# Mutating an antibody Fv against a Brachypodium pectinesterase inhibitor domain

The surface covered by this antibody Fv is largely helical, with aromatic and aliphatic side chains lying among charged ones. It belongs to a pectinesterase inhibitor domain-containing protein from Brachypodium distachyon. All structures and outcomes here are computed predictions, untested by experiment.

Target sequence: MAAMISIGIIFFFFLRPTAASARGGSVPPVIVSTCAAVSKASLSTRYDDCIHMLSSSPSTASAADARGLAIAAANLTAVRVASTLAVLDNLMVALQYCVADYEEMQGSAAGAVDDLLHGADARNLDLLSKLRTSSFQPAFCDLAFMESNTDKDPMEAENLENEKLSWLAYSIAEVLRT

Starting Fv: VH: QVQLQESGPGLVAPSQSLSITCTVSGFSLTSHDVNWVRQPPGKGLEWLGMINRGGRAAYNSALKSRLSISKDNSKSQVFLKMNSLHTDDTARYYCARDYDLRWDYWGQGTTLTVSS VL: DIVLTQSPASLSASVGETVTITCRASGNVGRVVAWYQQKQGKSPQLLVYYADELADGVPSRFSGSGSGTQYSLKINSLQPDDFGSYYCQHLLYLTFTFGGGTKLEIK

Here is the predicted structure of the unmutated complex.
Amino acid sequence: MAAMISIGIIFFFFLRPTAASARGGSVPPVIVSTCAAVSKASLSTRYDDCIHMLSSSPSTASAADARGLAIAAANLTAVRVASTLAVLDNLMVALQYCVADYEEMQGSAAGAVDDLLHGADARNLDLLSKLRTSSFQPAFCDLAFMESNTDKDPMEAENLENEKLSWLAYSIAEVLRT
Amino acid sequence: QVQLQESGPGLVAPSQSLSITCTVSGFSLTSHDVNWVRQPPGKGLEWLGMINRGGRAAYNSALKSRLSISKDNSKSQVFLKMNSLHTDDTARYYCARDYDLRWDYWGQGTTLTVSS
Amino acid sequence: DIVLTQSPASLSASVGETVTITCRASGNVGRVVAWYQQKQGKSPQLLVYYADELADGVPSRFSGSGSGTQYSLKINSLQPDDFGSYYCQHLLYLTFTFGGGTKLEIK
Repeated sequence: MAAMISIGIIFFFFLRPTAASARGGSVPPVIVSTCAAVSKASLSTRYDDCIHMLSSSPSTASAADARGLAIAAANLTAVRVASTLAVLDNLMVALQYCVADYEEMQGSAAGAVDDLLHGADARNLDLLSKLRTSSFQPAFCDLAFMESNTDKDPMEAENLENEKLSWLAYSIAEVLRT
Repeated sequence: QVQLQESGPGLVAPSQSLSITCTVSGFSLTSHDVNWVRQPPGKGLEWLGMINRGGRAAYNSALKSRLSISKDNSKSQVFLKMNSLHTDDTARYYCARDYDLRWDYWGQGTTLTVSS
Repeated sequence: DIVLTQSPASLSASVGETVTITCRASGNVGRVVAWYQQKQGKSPQLLVYYADELADGVPSRFSGSGSGTQYSLKINSLQPDDFGSYYCQHLLYLTFTFGGGTKLEIK
């Protein structure tokens, strides 16, 4: 849309939308002086990084003095902590679903092993049902992460391997039928 | 006796939301999976999604953004919800029991008409 | 997703004839294929599951067969009550899909 008048695009992300908007206005003197002092006293904060961080938020960019900057930065930290806790809660919920999914898979796979040890093959519909049920569980675990609005599925590789093994067991049971 | 019965609003306007309830008897929702299917007038069967005995749902990939399936085990009810209805969502909607590699019992279906 | 191609789309046959309906899957469905009969205005009814197992109460003149990607439903000695639509379905993978249907008309 017309939002691409292309000058200050700072309203969004700090992976991407950055410097042009921050550079569009002068840096307030309180930020300049505070960052100068910080960079001399800090082991790890460079002047340019300090300027960038304190200019990237309206609350820090509008502070009247160094104490105001400290308050605004601490508040921004608290907001980010709350957001991080929400991400952790979402991941924990998804993992809880995955544990339940894998408990179901454990039971169905164990039952399939028992059936096979007693001579079952693809003619035994209970065996096939257990193997089919087993093969669904890694996919449900993947879906839990998709539904949690997380950027990554930490179980993706594990789930793929388990799904492949379950389908292999099903396929071998089919070969035994013939 | 195993039975499934669908109930829904019958007629809804475009862009509104649909909610259909499948009431089951003769089996437990904790031991069987339930699937949803629709059939537009004069056309074939289209799978919409399912909810398994553990409460985990899966959906037709083309419709996933608009669908939600949930259940209440204590009431023996499964719920299908669909948002942002279009006139081509007009169809008969069925629920069916998934048991041991087969869908052995189906509801009678309920008709949804999406019209202004 | 697995696509099921059902043929023929329509079929006309006389009482007493034997007919065969086919269902081709775009990938191996491990014999987890079901067949349904749907009479006009009614719900689908299960005829065959796991490719060749008859559902309870289904007459033995119905039979299923197949493996891999090719499946068939055979109806021996057609009866007047057999007219309607027939659908195949795969149930192996979570995106369960149906064939396009075969309308069977009895002369």

HC and LC mark residues of the antibody's heavy and light chains, numbered sequentially along each chain; unmarked residues are the target's. Each round mutates the incumbent, the best design so far, and is judged against it.

## Round 1: HC Asp100Asn and LC Tyr50Gln

HC Asp100, in CDR-H3, hydrogen-bonds to Ser129 but lies near the like-charged Asp126. LC Tyr50, in CDR-L2, rests against Leu125 and Leu128 and hydrogen-bonds to Glu174. The double mutant is more likely to bind, by the model, and becomes the incumbent.

HC Asn100 contacts Leu125 and Asp126, while LC Gln50 keeps Leu125 and hydrogen-bonds to Arg177. Relief of charge repulsion is a plausible cause, though this round cannot separate the mutations.

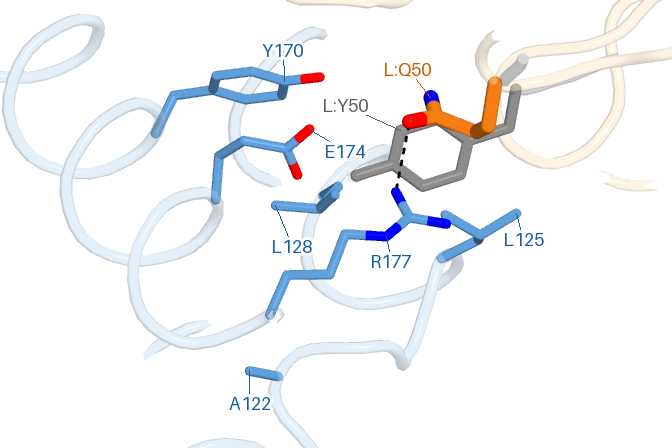
LC Tyr50Gln near Leu125, Leu128, Glu174 and Arg177, with the old side chain gray, the new one orange and target residues blue. These views use one predicted model apiece and draw its polar contacts as dashes; the text counts only contacts that most of the models share.

## Round 2: HC Asp98Ser and HC Arg102Lys

Within CDR-H3, HC Asp98 forms a salt bridge with Arg132, and HC Arg102 only grazes Leu125. Replacing both brings a large predicted loss.

The model no longer places the antibody with confidence. The missing acid is the likelier cause, but the lysine may contribute.

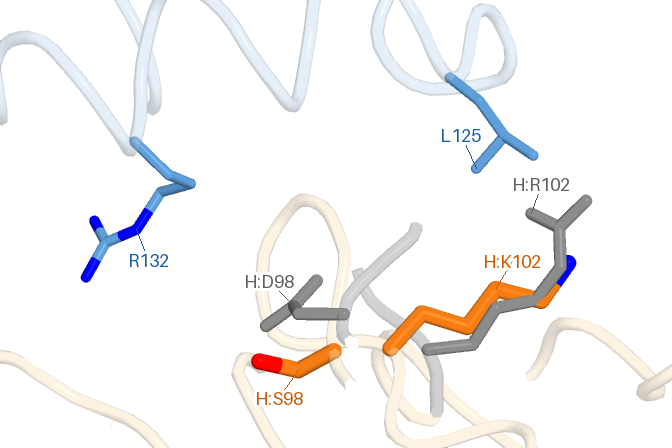
HC Asp98Ser and HC Arg102Lys with Leu125 and Arg132.

## Round 3: HC Asp98Thr

HC Asp98, the partner of Arg132, now changes alone. Threonine is expected to hurt greatly.

Again no reliable pose emerges, suggesting that a short hydroxyl side chain cannot replace a carboxylate opposite this arginine.

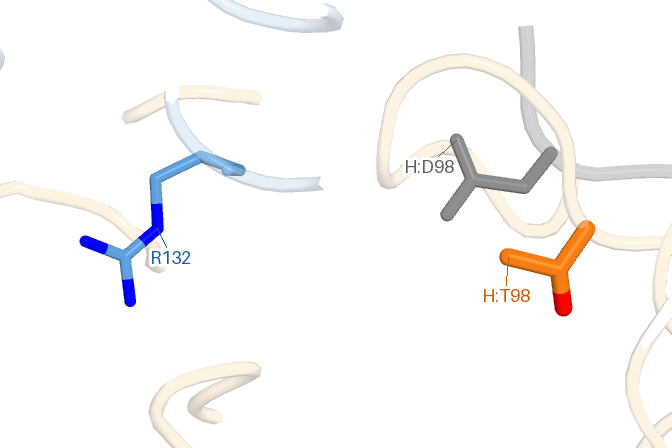
HC Asp98Thr with Arg132.

## Round 4: LC Arg31Lys and LC Leu92Phe

LC Arg31, in CDR-L1, pairs with Glu174 while lying near the positive Arg177. LC Leu92, in CDR-L3, sits against Trp167 and Tyr170. The result is a predicted loss.

LC Lys31 loses the salt bridge yet remains near Arg177, whereas LC Phe92 keeps both aromatic neighbours. Repulsion without compensating attraction may be responsible, although the bulkier ring could also matter.

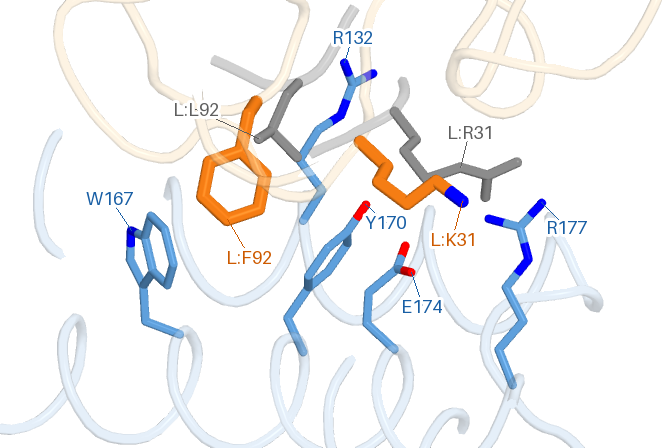
LC Arg31Lys and LC Leu92Phe with Trp167, Tyr170, Glu174 and Arg177.

## Round 5: LC Gln50Tyr

LC Gln50 touches Leu125 and hydrogen-bonds to Arg177. Restoring tyrosine is expected to help, and this variant becomes the incumbent.

The ring contacts Leu125, Leu128 and Arg177 and regains the hydrogen bond to Glu174; it probably covers the leucines better than an amide can. The design now differs from the start only by HC Asp100Asn, which therefore accounts for the predicted gain so far.

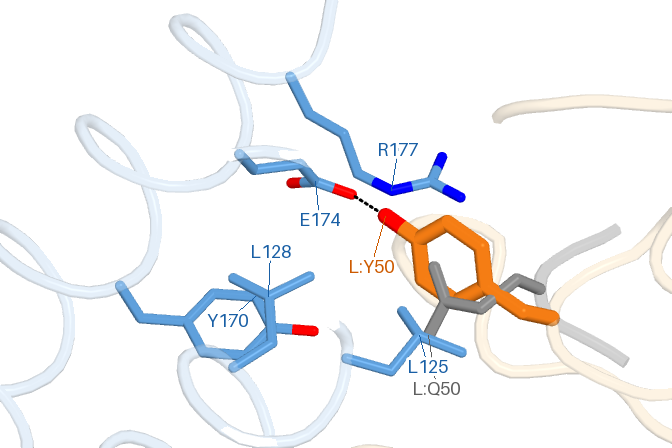
LC Gln50Tyr with Leu125, Leu128, Glu174 and Arg177.

## Round 6: HC Asp98Tyr and LC Tyr93Lys

HC Asp98 pairs with Arg132, and LC Tyr93, in CDR-L3, leans on Trp167. With both mutated, the Fv is far less likely to bind, by the model.

HC Tyr98 finds no lasting contact, and LC Lys93 merely brushes Phe136 and Glu163. Losing the acid could suffice, given round 3, but the Trp167 contact disappears too.

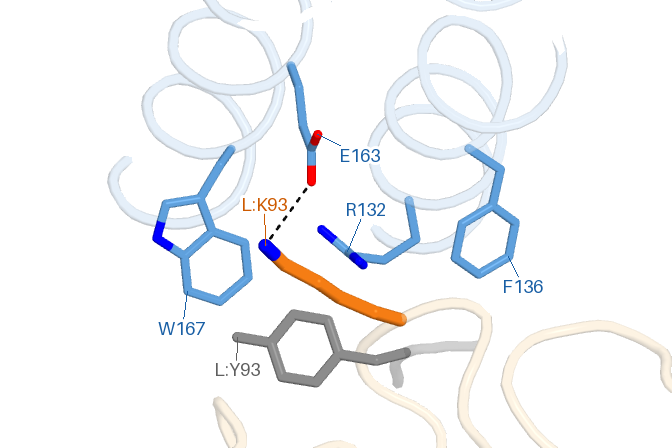
LC Tyr93Lys with Phe136, Glu163 and Trp167.

## Round 7: HC Gly54Ile and HC Asp98Glu

HC Gly54, in CDR-H2, has no consistent contact with the target, while HC Asp98 holds its salt bridge to Arg132. The pair gives a predicted gain and is carried forward.

HC Ile54 settles against Ala100 and Glu104, HC Glu98 preserves the salt bridge, and the neighbouring HC Arg53 forms one with Glu104. Burying more surface while retaining the acid plausibly explains the result, though neither mutation is tested alone.

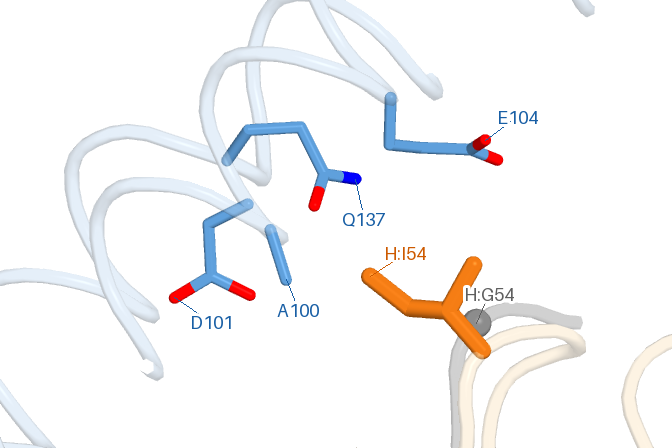
HC Gly54Ile with Ala100, Asp101 and Glu104.

## Round 8: LC Leu92Asp

LC Leu92 lies against the rings of Trp167 and Tyr170. Aspartate here produces a large predicted loss.

It retains only Trp167, and the adjacent LC Tyr93 loses its own contact with that residue. A carboxylate is probably costly to bury against this aromatic patch.

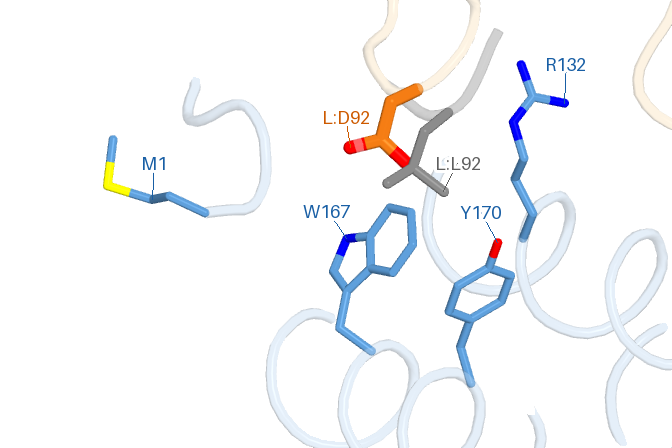
LC Leu92Asp with Arg132, Trp167 and Tyr170.

## Round 9: HC Leu101Ser

HC Leu101, in CDR-H3, nestles against Leu128, Ser129 and Arg132. Serine is expected to hurt considerably.

HC Ser101 hydrogen-bonds to Arg132 but gives up the leucine's packing. The polar bond apparently cannot repay the lost nonpolar contact.

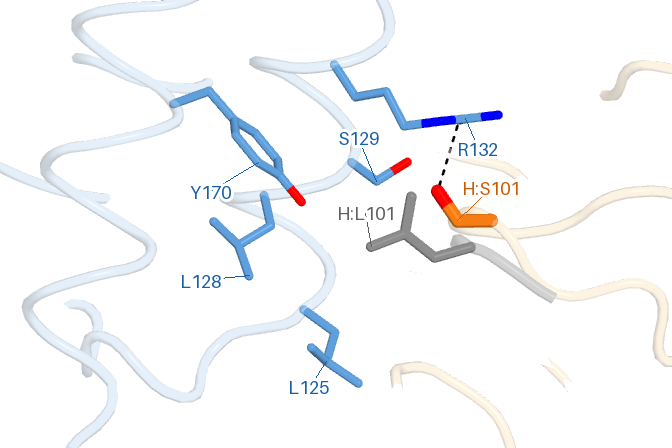
HC Leu101Ser with Leu128, Ser129 and Arg132.

## Round 10: HC Arg56Thr and LC Gly30Phe

HC Arg56, in CDR-H2, lies against Tyr97 and Phe140, forms a salt bridge with Asp101 and hydrogen-bonds to the Phe140 backbone. LC Gly30, in CDR-L1, only skims Tyr170 and Glu174. This variant is less likely to bind, by the model.

HC Thr56 touches Phe140 and Leu143, and LC Phe30 packs against Tyr170 and Glu174. The new packing seems not to offset the arginine's polar bonds, although either mutation could contribute.

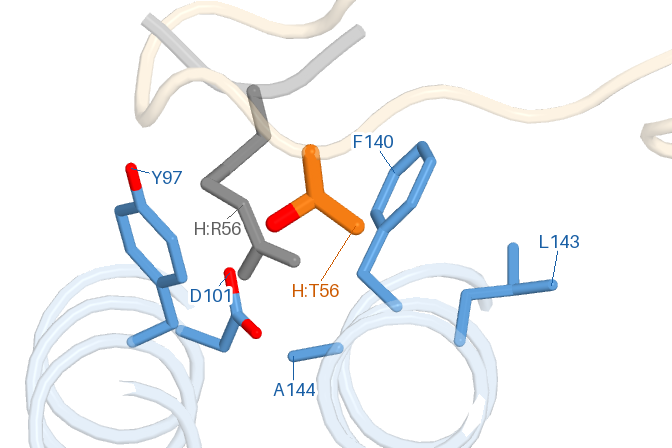
HC Arg56Thr with Tyr97, Asp101, Phe140 and Leu143.

## Round 11: HC Leu101Lys and LC Gly30Arg

HC Leu101 contacts Leu128, Ser129 and Arg132, while LC Gly30 hardly reaches Tyr170 and Glu174. A large predicted loss follows.

The complex has no dependable pose. Lysine would put a positive charge beside Arg132 at a site that seems to prefer nonpolar packing, but the role of LC Arg30 is unresolved.

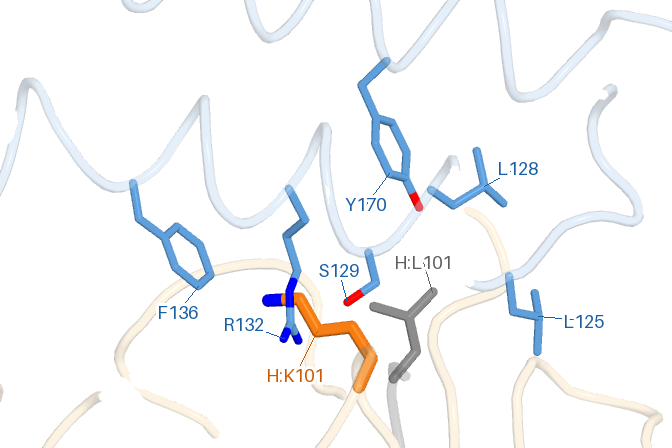
HC Leu101Lys, laid onto the incumbent's pose, with Leu128, Ser129 and Arg132.

## Round 12: HC Asn100Gly and LC Tyr93Arg

HC Asn100 touches Leu125 and Asp126 and hydrogen-bonds to the latter; LC Tyr93 rests on Trp167. Together, the mutations are expected to hurt.

HC Gly100 makes only glancing contact with Ser129, while LC Arg93 still reaches Trp167. Losing the asparagine's contacts is a likely cause, though arginine may also substitute poorly for the ring.

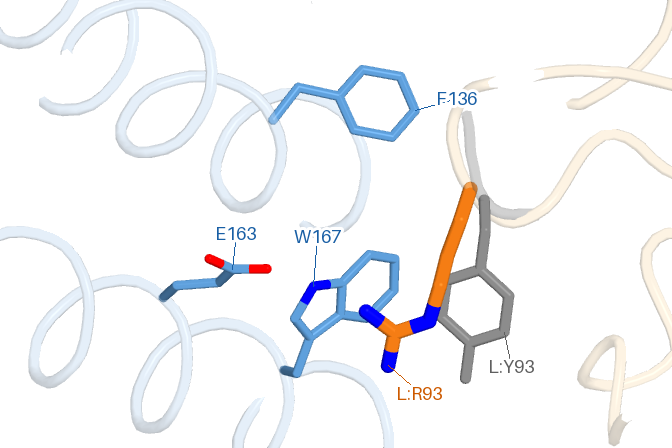
LC Tyr93Arg with Phe136, Glu163 and Trp167.

## Round 13: HC Asn52Gln and HC Arg53His

In CDR-H2, HC Asn52 lightly touches Gln137 and Phe140, and HC Arg53 pairs with Glu104. The mutant is much less likely to bind, by the model.

HC Gln52 hydrogen-bonds to Gln137 and packs against Phe140, while HC His53 trades the salt bridge for a hydrogen bond and packing. HC Ile54 loses Ala100, so the loop may shift, but the contacts do not fully explain so large an effect.

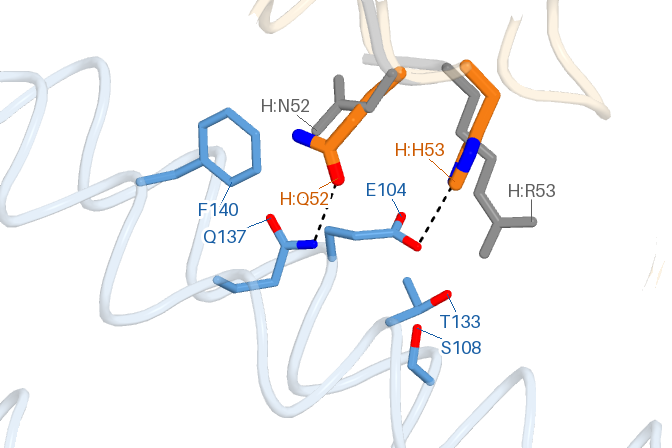
HC Asn52Gln and HC Arg53His with Glu104, Gln137 and Phe140.

## Round 14: HC Leu101Ile and LC Leu92Phe

HC Leu101 meets Leu128, Ser129 and Arg132, and LC Leu92 meets Trp167 and Tyr170. Exchanging them yields a predicted loss.

HC Ile101 keeps only Ser129, suggesting that shape matters as well as hydrophobicity. LC Phe92 retains its neighbours, but it also features in the round 4 loss and may share responsibility.

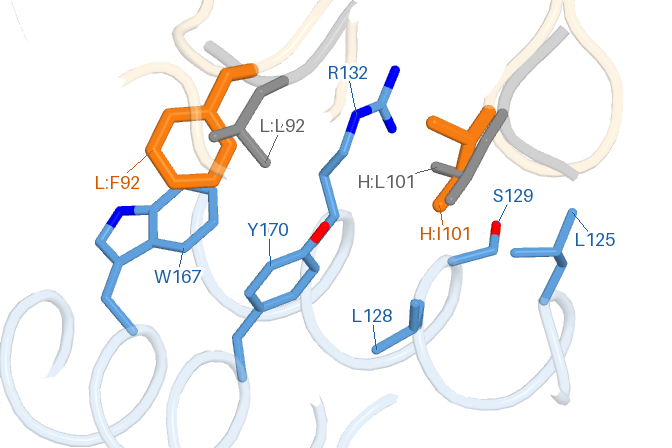
HC Leu101Ile and LC Leu92Phe with Leu128, Ser129, Arg132, Trp167 and Tyr170.

## Round 15: LC Tyr93Phe

LC Tyr93 packs against Trp167. Removing its hydroxyl leaves predicted binding about the same, and the incumbent stands.

LC Phe93 makes the same contact, so the hydroxyl appears dispensable.

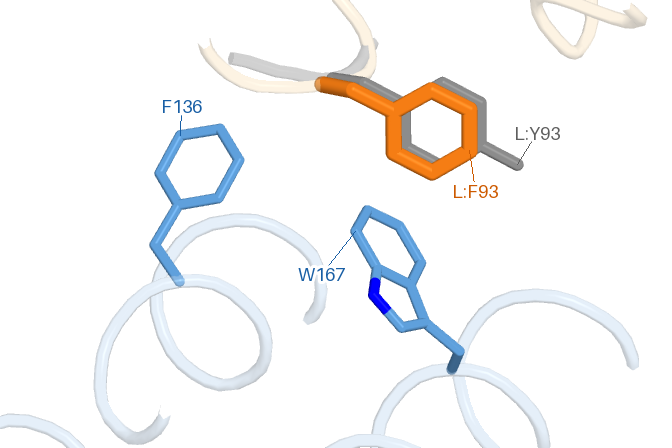
LC Tyr93Phe with Phe136 and Trp167.

## Round 16: HC Arg56Val and LC Gly30Tyr

HC Arg56 engages Tyr97, Asp101 and Phe140, whereas LC Gly30 scarcely touches Tyr170 and Glu174. This combination is expected to hurt severely.

The model cannot settle on a pose. Valine offers neither the arginine's reach nor its charge, but as in round 10, a bulky residue at LC position 30 is a competing explanation.

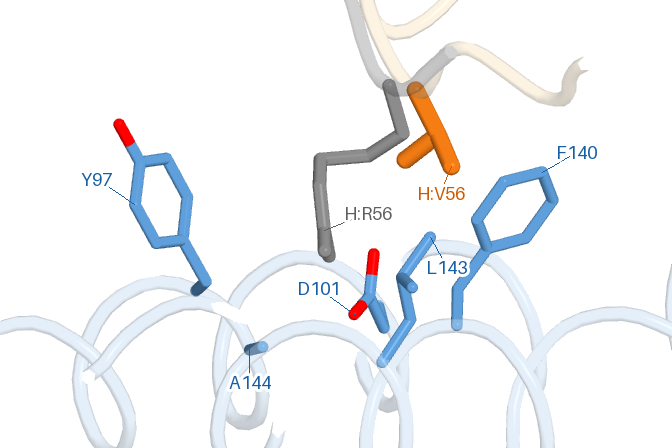
HC Arg56Val, laid onto the incumbent's pose, with Tyr97, Asp101 and Phe140.

## The final design

The best design is that of round 7, carrying HC Gly54Ile, HC Asp98Glu and HC Asp100Asn with the original light chain. It is far more likely to bind than the start, by the model, and its interface is predicted with confidence.

Final Fv: VH: QVQLQESGPGLVAPSQSLSITCTVSGFSLTSHDVNWVRQPPGKGLEWLGMINRIGRAAYNSALKSRLSISKDNSKSQVFLKMNSLHTDDTARYYCAREYNLRWDYWGQGTTLTVSS VL: DIVLTQSPASLSASVGETVTITCRASGNVGRVVAWYQQKQGKSPQLLVYYADELADGVPSRFSGSGSGTQYSLKINSLQPDDFGSYYCQHLLYLTFTFGGGTKLEIK

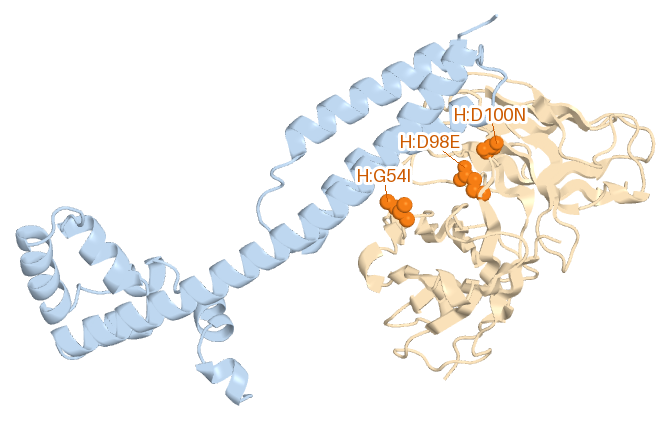
The final complex, with the target pale blue, the binder pale orange and side chains that differ from the start as orange spheres.

## What this target wants from a binder

The predictions favor surrounding Arg132 with an acid at HC position 98, a leucine at HC position 101 and a backbone hydrogen bond from LC Leu91. Near Asp126, they prefer neutral HC Asn100 to aspartate. With less certainty, since these positions change only in pairs, they favor HC Arg53 opposite Glu104, HC Arg56 opposite Asp101 and HC Ile54 against Ala100.

The light chain supplies much of the nonpolar packing. LC Tyr49 and LC Tyr50 cover Leu125, LC Leu92 meets Trp167 and Tyr170, and either tyrosine or phenylalanine serves at LC position 93. LC Leu94 and LC Phe96, never varied, contact Phe136.

The clearest things to avoid are removing the acid facing Arg132, putting a small polar residue in place of HC Leu101, and placing an acid at LC position 92. Large residues at LC position 30 appear only in predicted losses, though always alongside another mutation.